Q: The target is the lineage-specific thermal regulator protein: MPPSGDAPRVDVLPGTLEIIVLRVLATMGAQHAYGVAARIEQAADDAIRLNQGTLYPALVRLEQKGWIKGTWQTTENNREAKYYAITKAGTRGLAEQSEWWQRSAALVNRLLTDDAQ

The starting minibinder is: ELEALVDRMDPRLGREIVNAAYFALDYFEGHEGASRASRELERALDRFHDAVRRGRPLREPYRGFVRAFEAFVREYPEYEEPLLRGVRAIVAQ

Co-folded model of the target and the binder:
Amino acid sequence: MPPSGDAPRVDVLPGTLEIIVLRVLATMGAQHAYGVAARIEQAADDAIRLNQGTLYPALVRLEQKGWIKGTWQTTENNREAKYYAITKAGTRGLAEQSEWWQRSAALVNRLLTDDAQ
Amino acid sequence: ELEALVDRMDPRLGREIVNAAYFALDYFEGHEGASRASRELERALDRFHDAVRRGRPLREPYRGFVRAFEAFVREYPEYEEPLLRGVRAIVAQ
Repeated sequence: MPPSGDAPRVDVLPGTLEIIVLRVLATMGAQHAYGVAARIEQAADDAIRLNQGTLYPALVRLEQKGWIKGTWQTTENNREAKYYAITKAGTRGLAEQSEWWQRSAALVNRLLTDDAQ
Repeated sequence: ELEALVDRMDPRLGREIVNAAYFALDYFEGHEGASRASRELERALDRFHDAVRRGRPLREPYRGFVRAFEAFVREYPEYEEPLLRGVRAIVAQ
């Protein structure tokens, strides 16, 4: 039973955060970094905490690959924020990485649980 | 460290750091609630952001942001490394 205020969280597996980010942006459309983090945390029922030390490097890597594109917009509070949108290359990358992940996960699950799939 | 960037500070780098710092601030306040230290950090960050937007000299407002961040992390040490990781990713671009 985890401690109340500091319950252990599920870590995102290496390499999967970028897939998850791409999926969020493909589903929601353009979004700023905190919006992406909040959506992931909400979808995970708060089992994952995504601070900027985890999320921001993933956003930088995705942008460097050309899989997302950042544009600067003024927010409600007259702040500037960078909004990220998935690109066509990112959509192809998401599809390829999702397929690879699904096949890999199915293999691991079969080996560990011997499920009737 | 953040202070090491004073001599490299320009509007392009400043915009990225401002974006990362507002994310960190919004994340903190969304999970912990606002505190005196986070409000002081926000005021310093707003001044730095204004200098970036208006093309004004950046050295003093950036140092003001750094001082406020250092005061903030003395109270909330667990929030230091997440911002530094974000800034390192920005600088490595």

A: Every structure and every change in binding described here comes from computation, not measurement.

Q: The first design puts methionine in place of the binder's Phe23, which packs against the target's Ala33, Tyr34, Ala37, Gln52, Leu55 and Tyr56. What happens?

A: Predicted affinity falls, so the starting design remains the incumbent. Methionine keeps only Ala33, Tyr34 and Gln52. A slim, flexible chain probably fills this largely nonpolar pocket less fully than a ring.

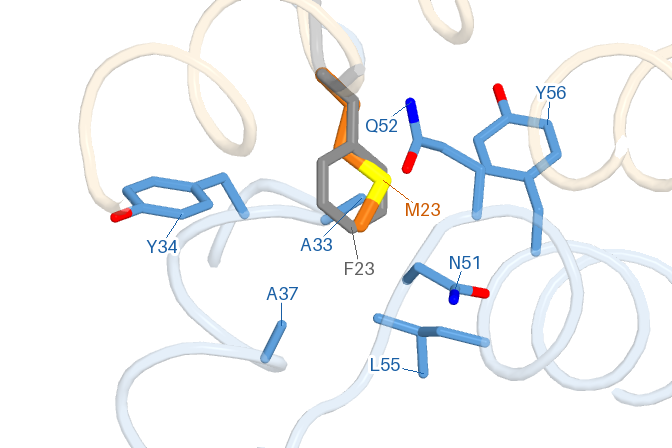
Methionine in place of Phe23 near the target's Ala33, Tyr34 and Gln52, with the old side chain gray, the new one orange and target residues blue. In every panel, a dashed line is a polar contact in that particular model; the text counts only contacts that most of the models share.

Q: What about alanine in place of the binder's Asp46, which has no steady contact with the target?

A: Predicted affinity rises, and this becomes the incumbent. Alanine makes no steady contact either, though the binder's Asn19 gains contacts with the target's Lys82 and Tyr84. The effect seems indirect, perhaps reflecting alanine's preference for helices.

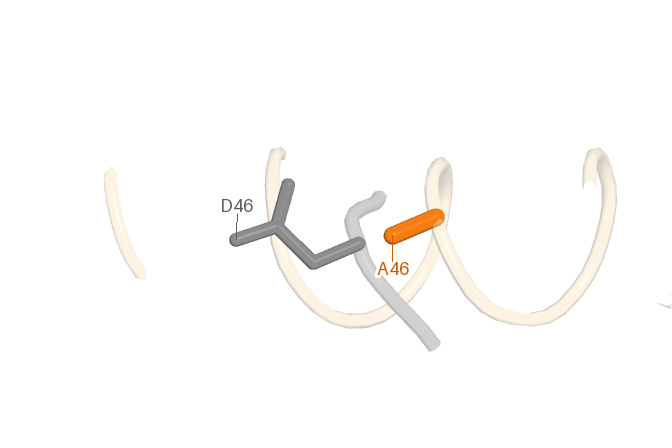
Alanine in place of Asp46, with no target residue close enough to draw.

Q: Next come leucine in place of the binder's Ala24, which grazes the target's Gln52, and glutamate in place of Leu25, which has no steady target contact. How do they fare?

A: Predicted affinity falls sharply, and both are dropped. The complex cannot be modelled with confidence. Leucine might crowd Gln52, or glutamate might unsettle the binder's fold.

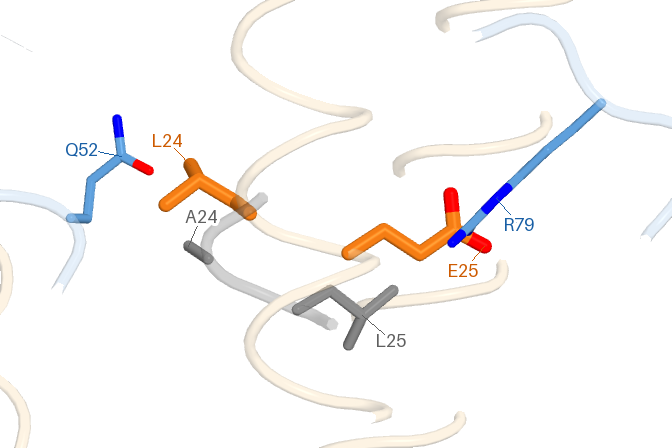
Leucine in place of Ala24 and glutamate in place of Leu25, laid onto the earlier pose near the target's Gln52 and Arg79.

Q: The binder's Tyr22 rests on the target's Arg79, and its Arg85 packs against the target's Gly53 and hydrogen-bonds to that backbone. What about tryptophan in place of Tyr22 and alanine in place of Arg85?

A: The pair becomes the incumbent, because predicted affinity rises. Tryptophan stays on Arg79, and alanine still touches Gly53 without the hydrogen bond. The broader ring may suit arginine's flat, charged end, but neither mutation can be credited alone.

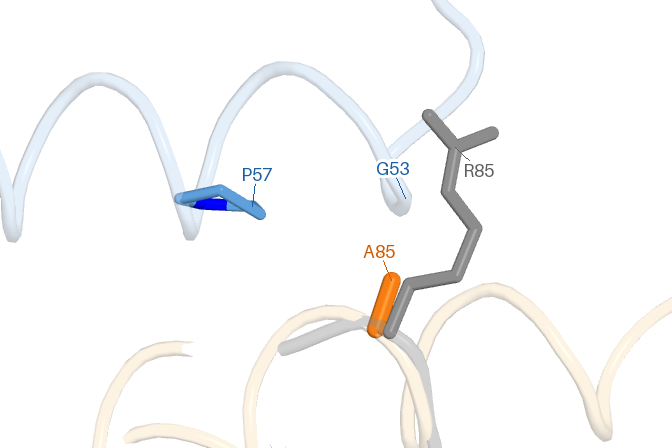
Alanine in place of Arg85 beside the target's Gly53 and Pro57.

Q: And leucine in place of the binder's Ala20, which packs on the target's Tyr56, with alanine in place of Gly30, which brushes the target's Tyr34?

A: Predicted affinity rises, and both mutations join the incumbent. Leu20 reaches Gln52 as well as Tyr56, and Ala30 settles against Tyr34. The binder's Phe23 also picks up the target's Asn51. Either mutation may fill spare room, and alanine may steady the helix.

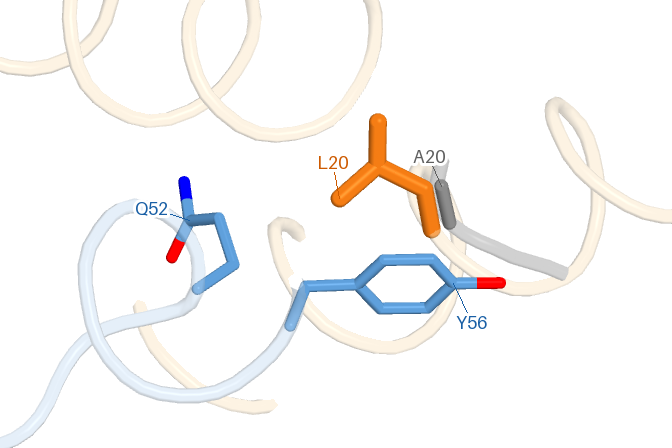
Leucine in place of Ala20 beside the target's Gln52 and Tyr56.

Q: What follows from isoleucine in place of the binder's pocket-filling Phe23, plus alanine in place of Leu83, which lightly touches the target's Gln52?

A: There is a large fall in predicted affinity, so the incumbent stays. No reliable arrangement of the complex emerges. Branched isoleucine may fit the pocket poorly, though trimming Leu83 could also loosen the binder's own packing.

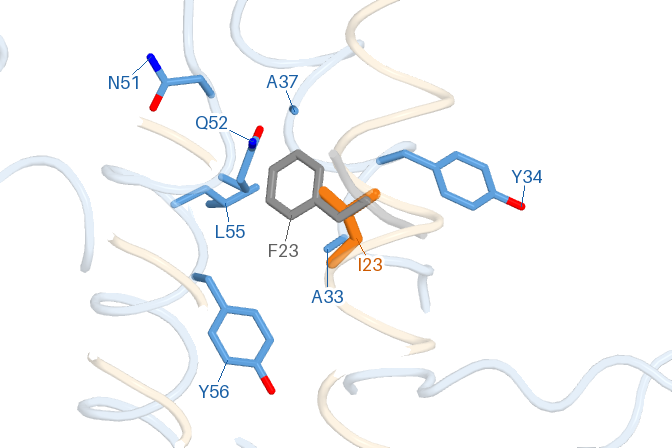
Isoleucine in place of Phe23 among the target's Ala33, Tyr34, Leu55 and Tyr56.

Q: How does methionine in place of Phe23, in that same pocket, do on the present incumbent?

A: Predicted affinity holds about level, and phenylalanine stays. Methionine touches the target's Ala33, Tyr34 and Tyr56, while the binder's Tyr27 gains packing against the target's Glu41 and Gln52. The intervening mutations may cushion the loss of the ring.

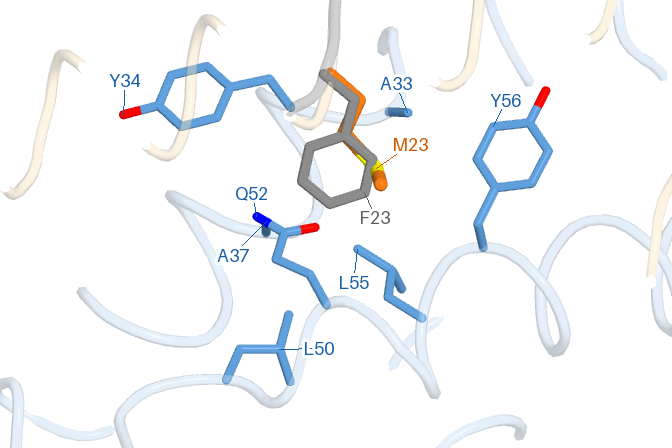
Methionine in place of Phe23 near the target's Ala33, Tyr34 and Tyr56.

Q: The binder's Tyr27 packs on the target's Tyr34, Leu50 and Asn51 and hydrogen-bonds to Glu41. What about asparagine in place of Tyr27, with valine in place of Phe23 in the pocket?

A: Predicted affinity falls steeply, and the pair is discarded. Valine reaches only the target's Ala33, while asparagine skims Tyr34, Leu50 and Gln52 and misses Glu41. Shrinking both rings probably hollows out the interface.

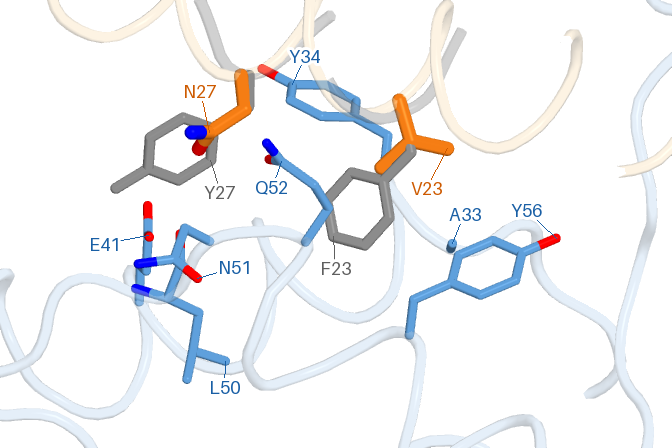
Valine in place of Phe23 and asparagine in place of Tyr27 near the target's Ala33, Tyr34 and Glu41.

Q: The binder's Leu20 lies against the target's Gln52 and Tyr56. Its Pro82 packs on the target's Asn51 and Gln52 and shares a backbone hydrogen bond with Gly53. What about tyrosine in place of Leu20 and lysine in place of Pro82?

A: The incumbent stands, as predicted affinity falls. Tyrosine keeps only Tyr56, and lysine only Asn51. Proline's rigidity may position the backbone for the lost hydrogen bond, though tyrosine's bulk could matter too.

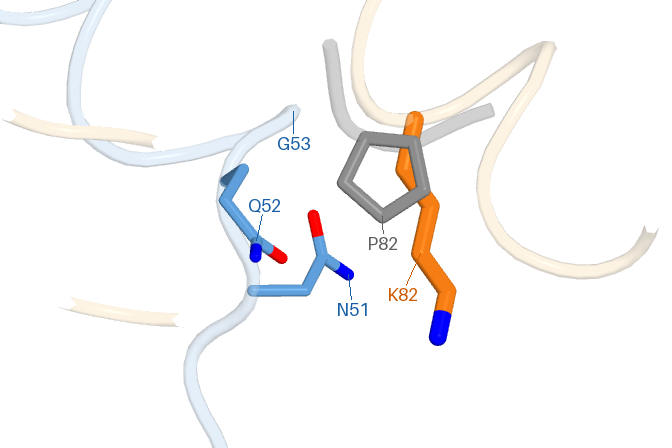
Lysine in place of Pro82 beside the target's Asn51, Gln52 and Gly53.

Q: Suppose methionine in place of Phe23 comes with asparagine in place of the binder's His31, which hydrogen-bonds to the target's Glu41 and packs on Arg49?

A: Predicted affinity falls a long way, and neither is kept. Methionine retains part of the pocket, but asparagine loses Glu41 and hardly reaches Arg49. Since methionine alone makes little difference on this incumbent, losing histidine is the likely cause, alone or in combination.

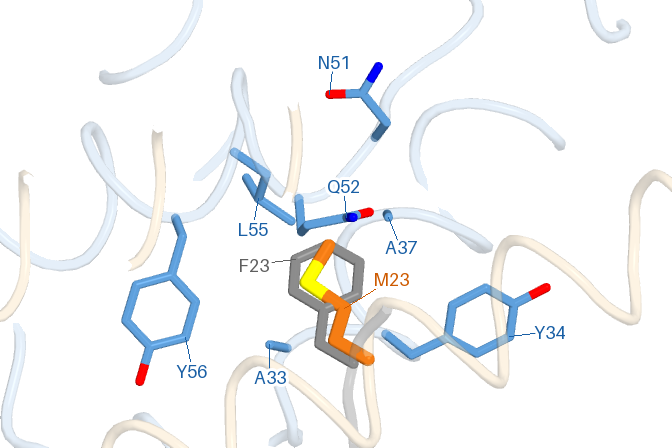
Methionine in place of Phe23 near the target's Ala33, Tyr34, Gln52 and Leu55.

Q: What about arginine in place of Phe23 in the pocket, and valine in place of the binder's Asp26, which leans on the target's Tyr34?

A: A steep fall in predicted affinity leaves the incumbent in place. The modelled complex is too uncertain to read contacts from. Burying a charge is probably costly, and valine suits helices poorly.

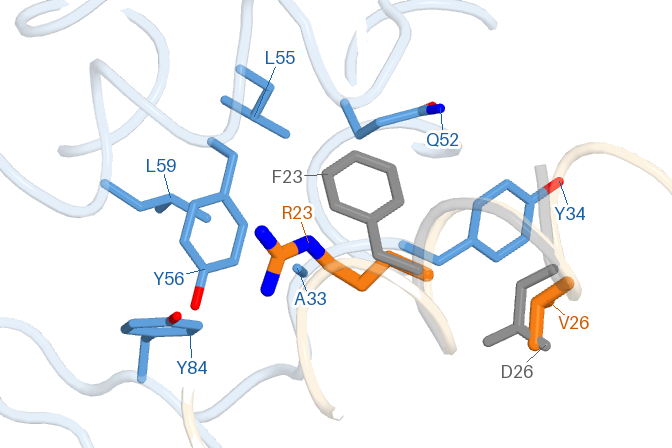
Arginine in place of Phe23 and valine in place of Asp26, laid onto the earlier pose near the target's Tyr34, Leu55 and Tyr56.

Q: Another design has tyrosine in place of the binder's Trp22, which rests on the target's Arg79, and arginine in place of Gly86, which just brushes the target's Tyr56. The result?

A: Predicted affinity falls heavily, and both are set aside. Tyrosine keeps Arg79 and arginine presses on Tyr56, but the binder's Glu16 and Asn19 lose hydrogen bonds to the target's Tyr56 and Tyr84, respectively. Earlier incumbents tolerate Tyr22, so crowding by arginine is the likelier explanation.

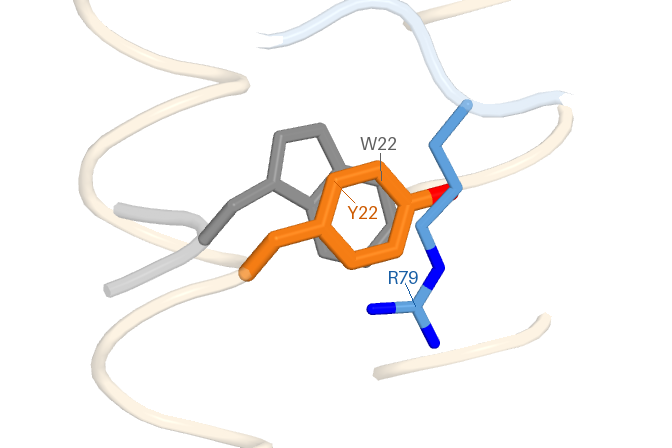
Tyrosine in place of Trp22 beside the target's Arg79.

Q: And leucine in place of the binder's Ala89, which sits against the target's Pro57?

A: This single mutation makes predicted affinity fall sharply, so alanine stays. Leucine still touches Pro57, but the binder's Pro82 and Ala85 lose their contacts with the target's Gly53, and Asn19 loses its hydrogen bond to Tyr56. The extra bulk probably levers this helix away.

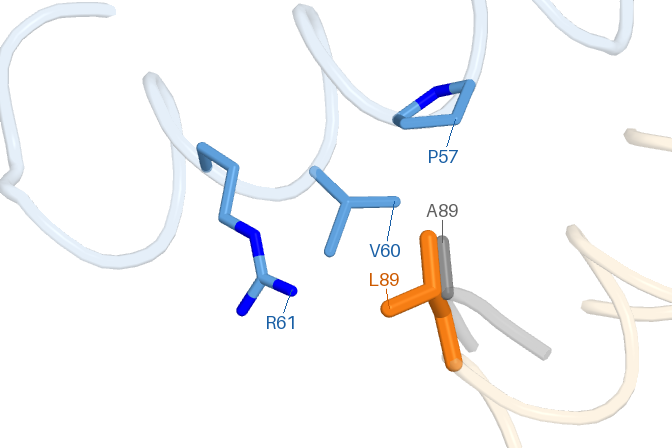
Leucine in place of Ala89 near the target's Pro57, Val60 and Arg61.

Q: What does aspartate do in place of the binder's Gly86, at the edge of the target's Tyr56?

A: Predicted affinity falls markedly, and glycine is retained. Aspartate packs on Tyr56, while the binder's Leu20 and Ala24 lose the target's Gln52. As with arginine, there seems to be little room for a large or charged side chain.

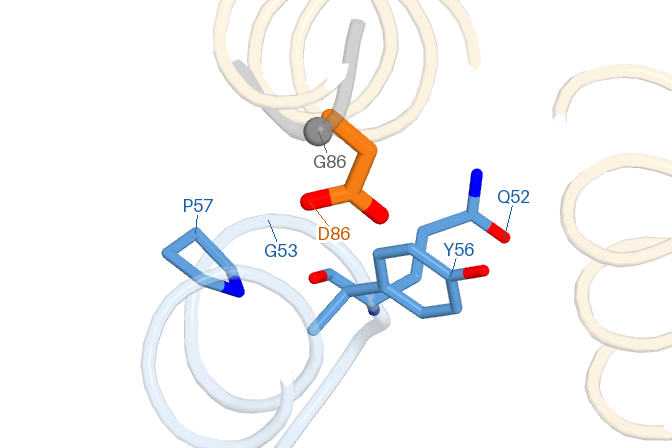
Aspartate in place of Gly86 near the target's Gln52, Gly53, Tyr56 and Pro57.

Q: What about aspartate in place of Phe23 in the pocket, with serine in place of the binder's Arg56, a loop residue without steady target contact?

A: The fall in predicted affinity is large, and the incumbent is unchanged. Aspartate hydrogen-bonds to the target's Tyr56 but gives up the ring's packing, while serine stays clear of the target. A short, charged group in a greasy pocket is the likelier cause.

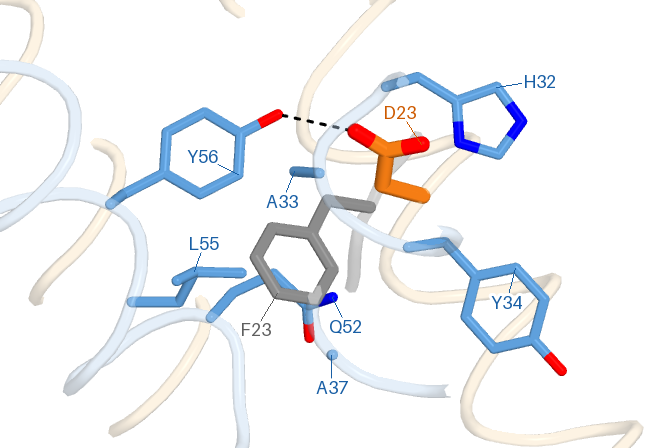
Aspartate in place of Phe23 near the target's Ala33, Tyr34, Leu55 and Tyr56.

Q: And tyrosine in place of the binder's Leu83, which grazes the target's Gln52?

A: Predicted affinity is essentially unchanged, so leucine stays. Tyrosine touches Gln52 just as lightly, suggesting that its ring adds little to the interface.

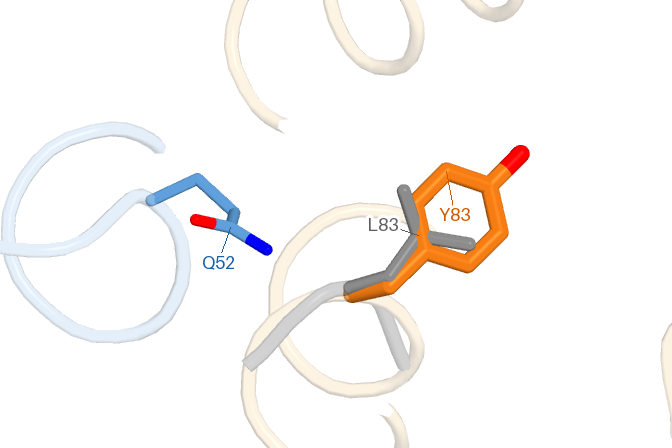
Tyrosine in place of Leu83 beside the target's Gln52.

Q: Which design is best overall?

A: It is the incumbent carrying Leu20, Trp22, Ala30, Ala46 and Ala85. Its predicted affinity is far above the starting design's, and its interface is modelled with confidence.

Its sequence is: ELEALVDRMDPRLGREIVNLAWFALDYFEAHEGASRASRELERALARFHDAVRRGRPLREPYRGFVRAFEAFVREYPEYEEPLLAGVRAIVAQ

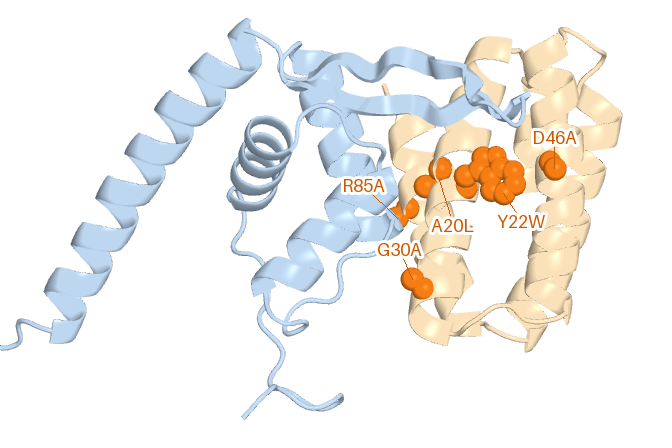
The whole final complex, with the target pale blue, the binder pale orange and side chains that differ from the start as orange spheres.

Q: What does this target want from a binder?

A: The predictions favor a helix that places phenylalanine at position 23, in the pocket around the target's Ala33, Tyr34, Ala37, Leu55 and Tyr56. Methionine is at best comparable, and designs with branched or charged residues there do far worse, though each carries another mutation.

Along that helix, they favor keeping Tyr27 and His31, which combine packing with hydrogen bonds to the target's Glu41, and Asn19, which bonds to the target's Tyr56 and Tyr84. Leu20 against the target's Gln52 and Tyr56, Trp22 on Arg79 and Ala30 on Tyr34 add nonpolar surface, although each arrives as part of a pair. Away from direct contact, alanine is preferred to aspartate at binder position 46.

The binder helix facing the target's Gly53, Tyr56 and Pro57 appears to need a close approach, with proline at 82 and small residues at 85, 86 and 89. The predictions argue against adding bulk or charge at 86, enlarging 89, or shortening the side chains that reach Glu41.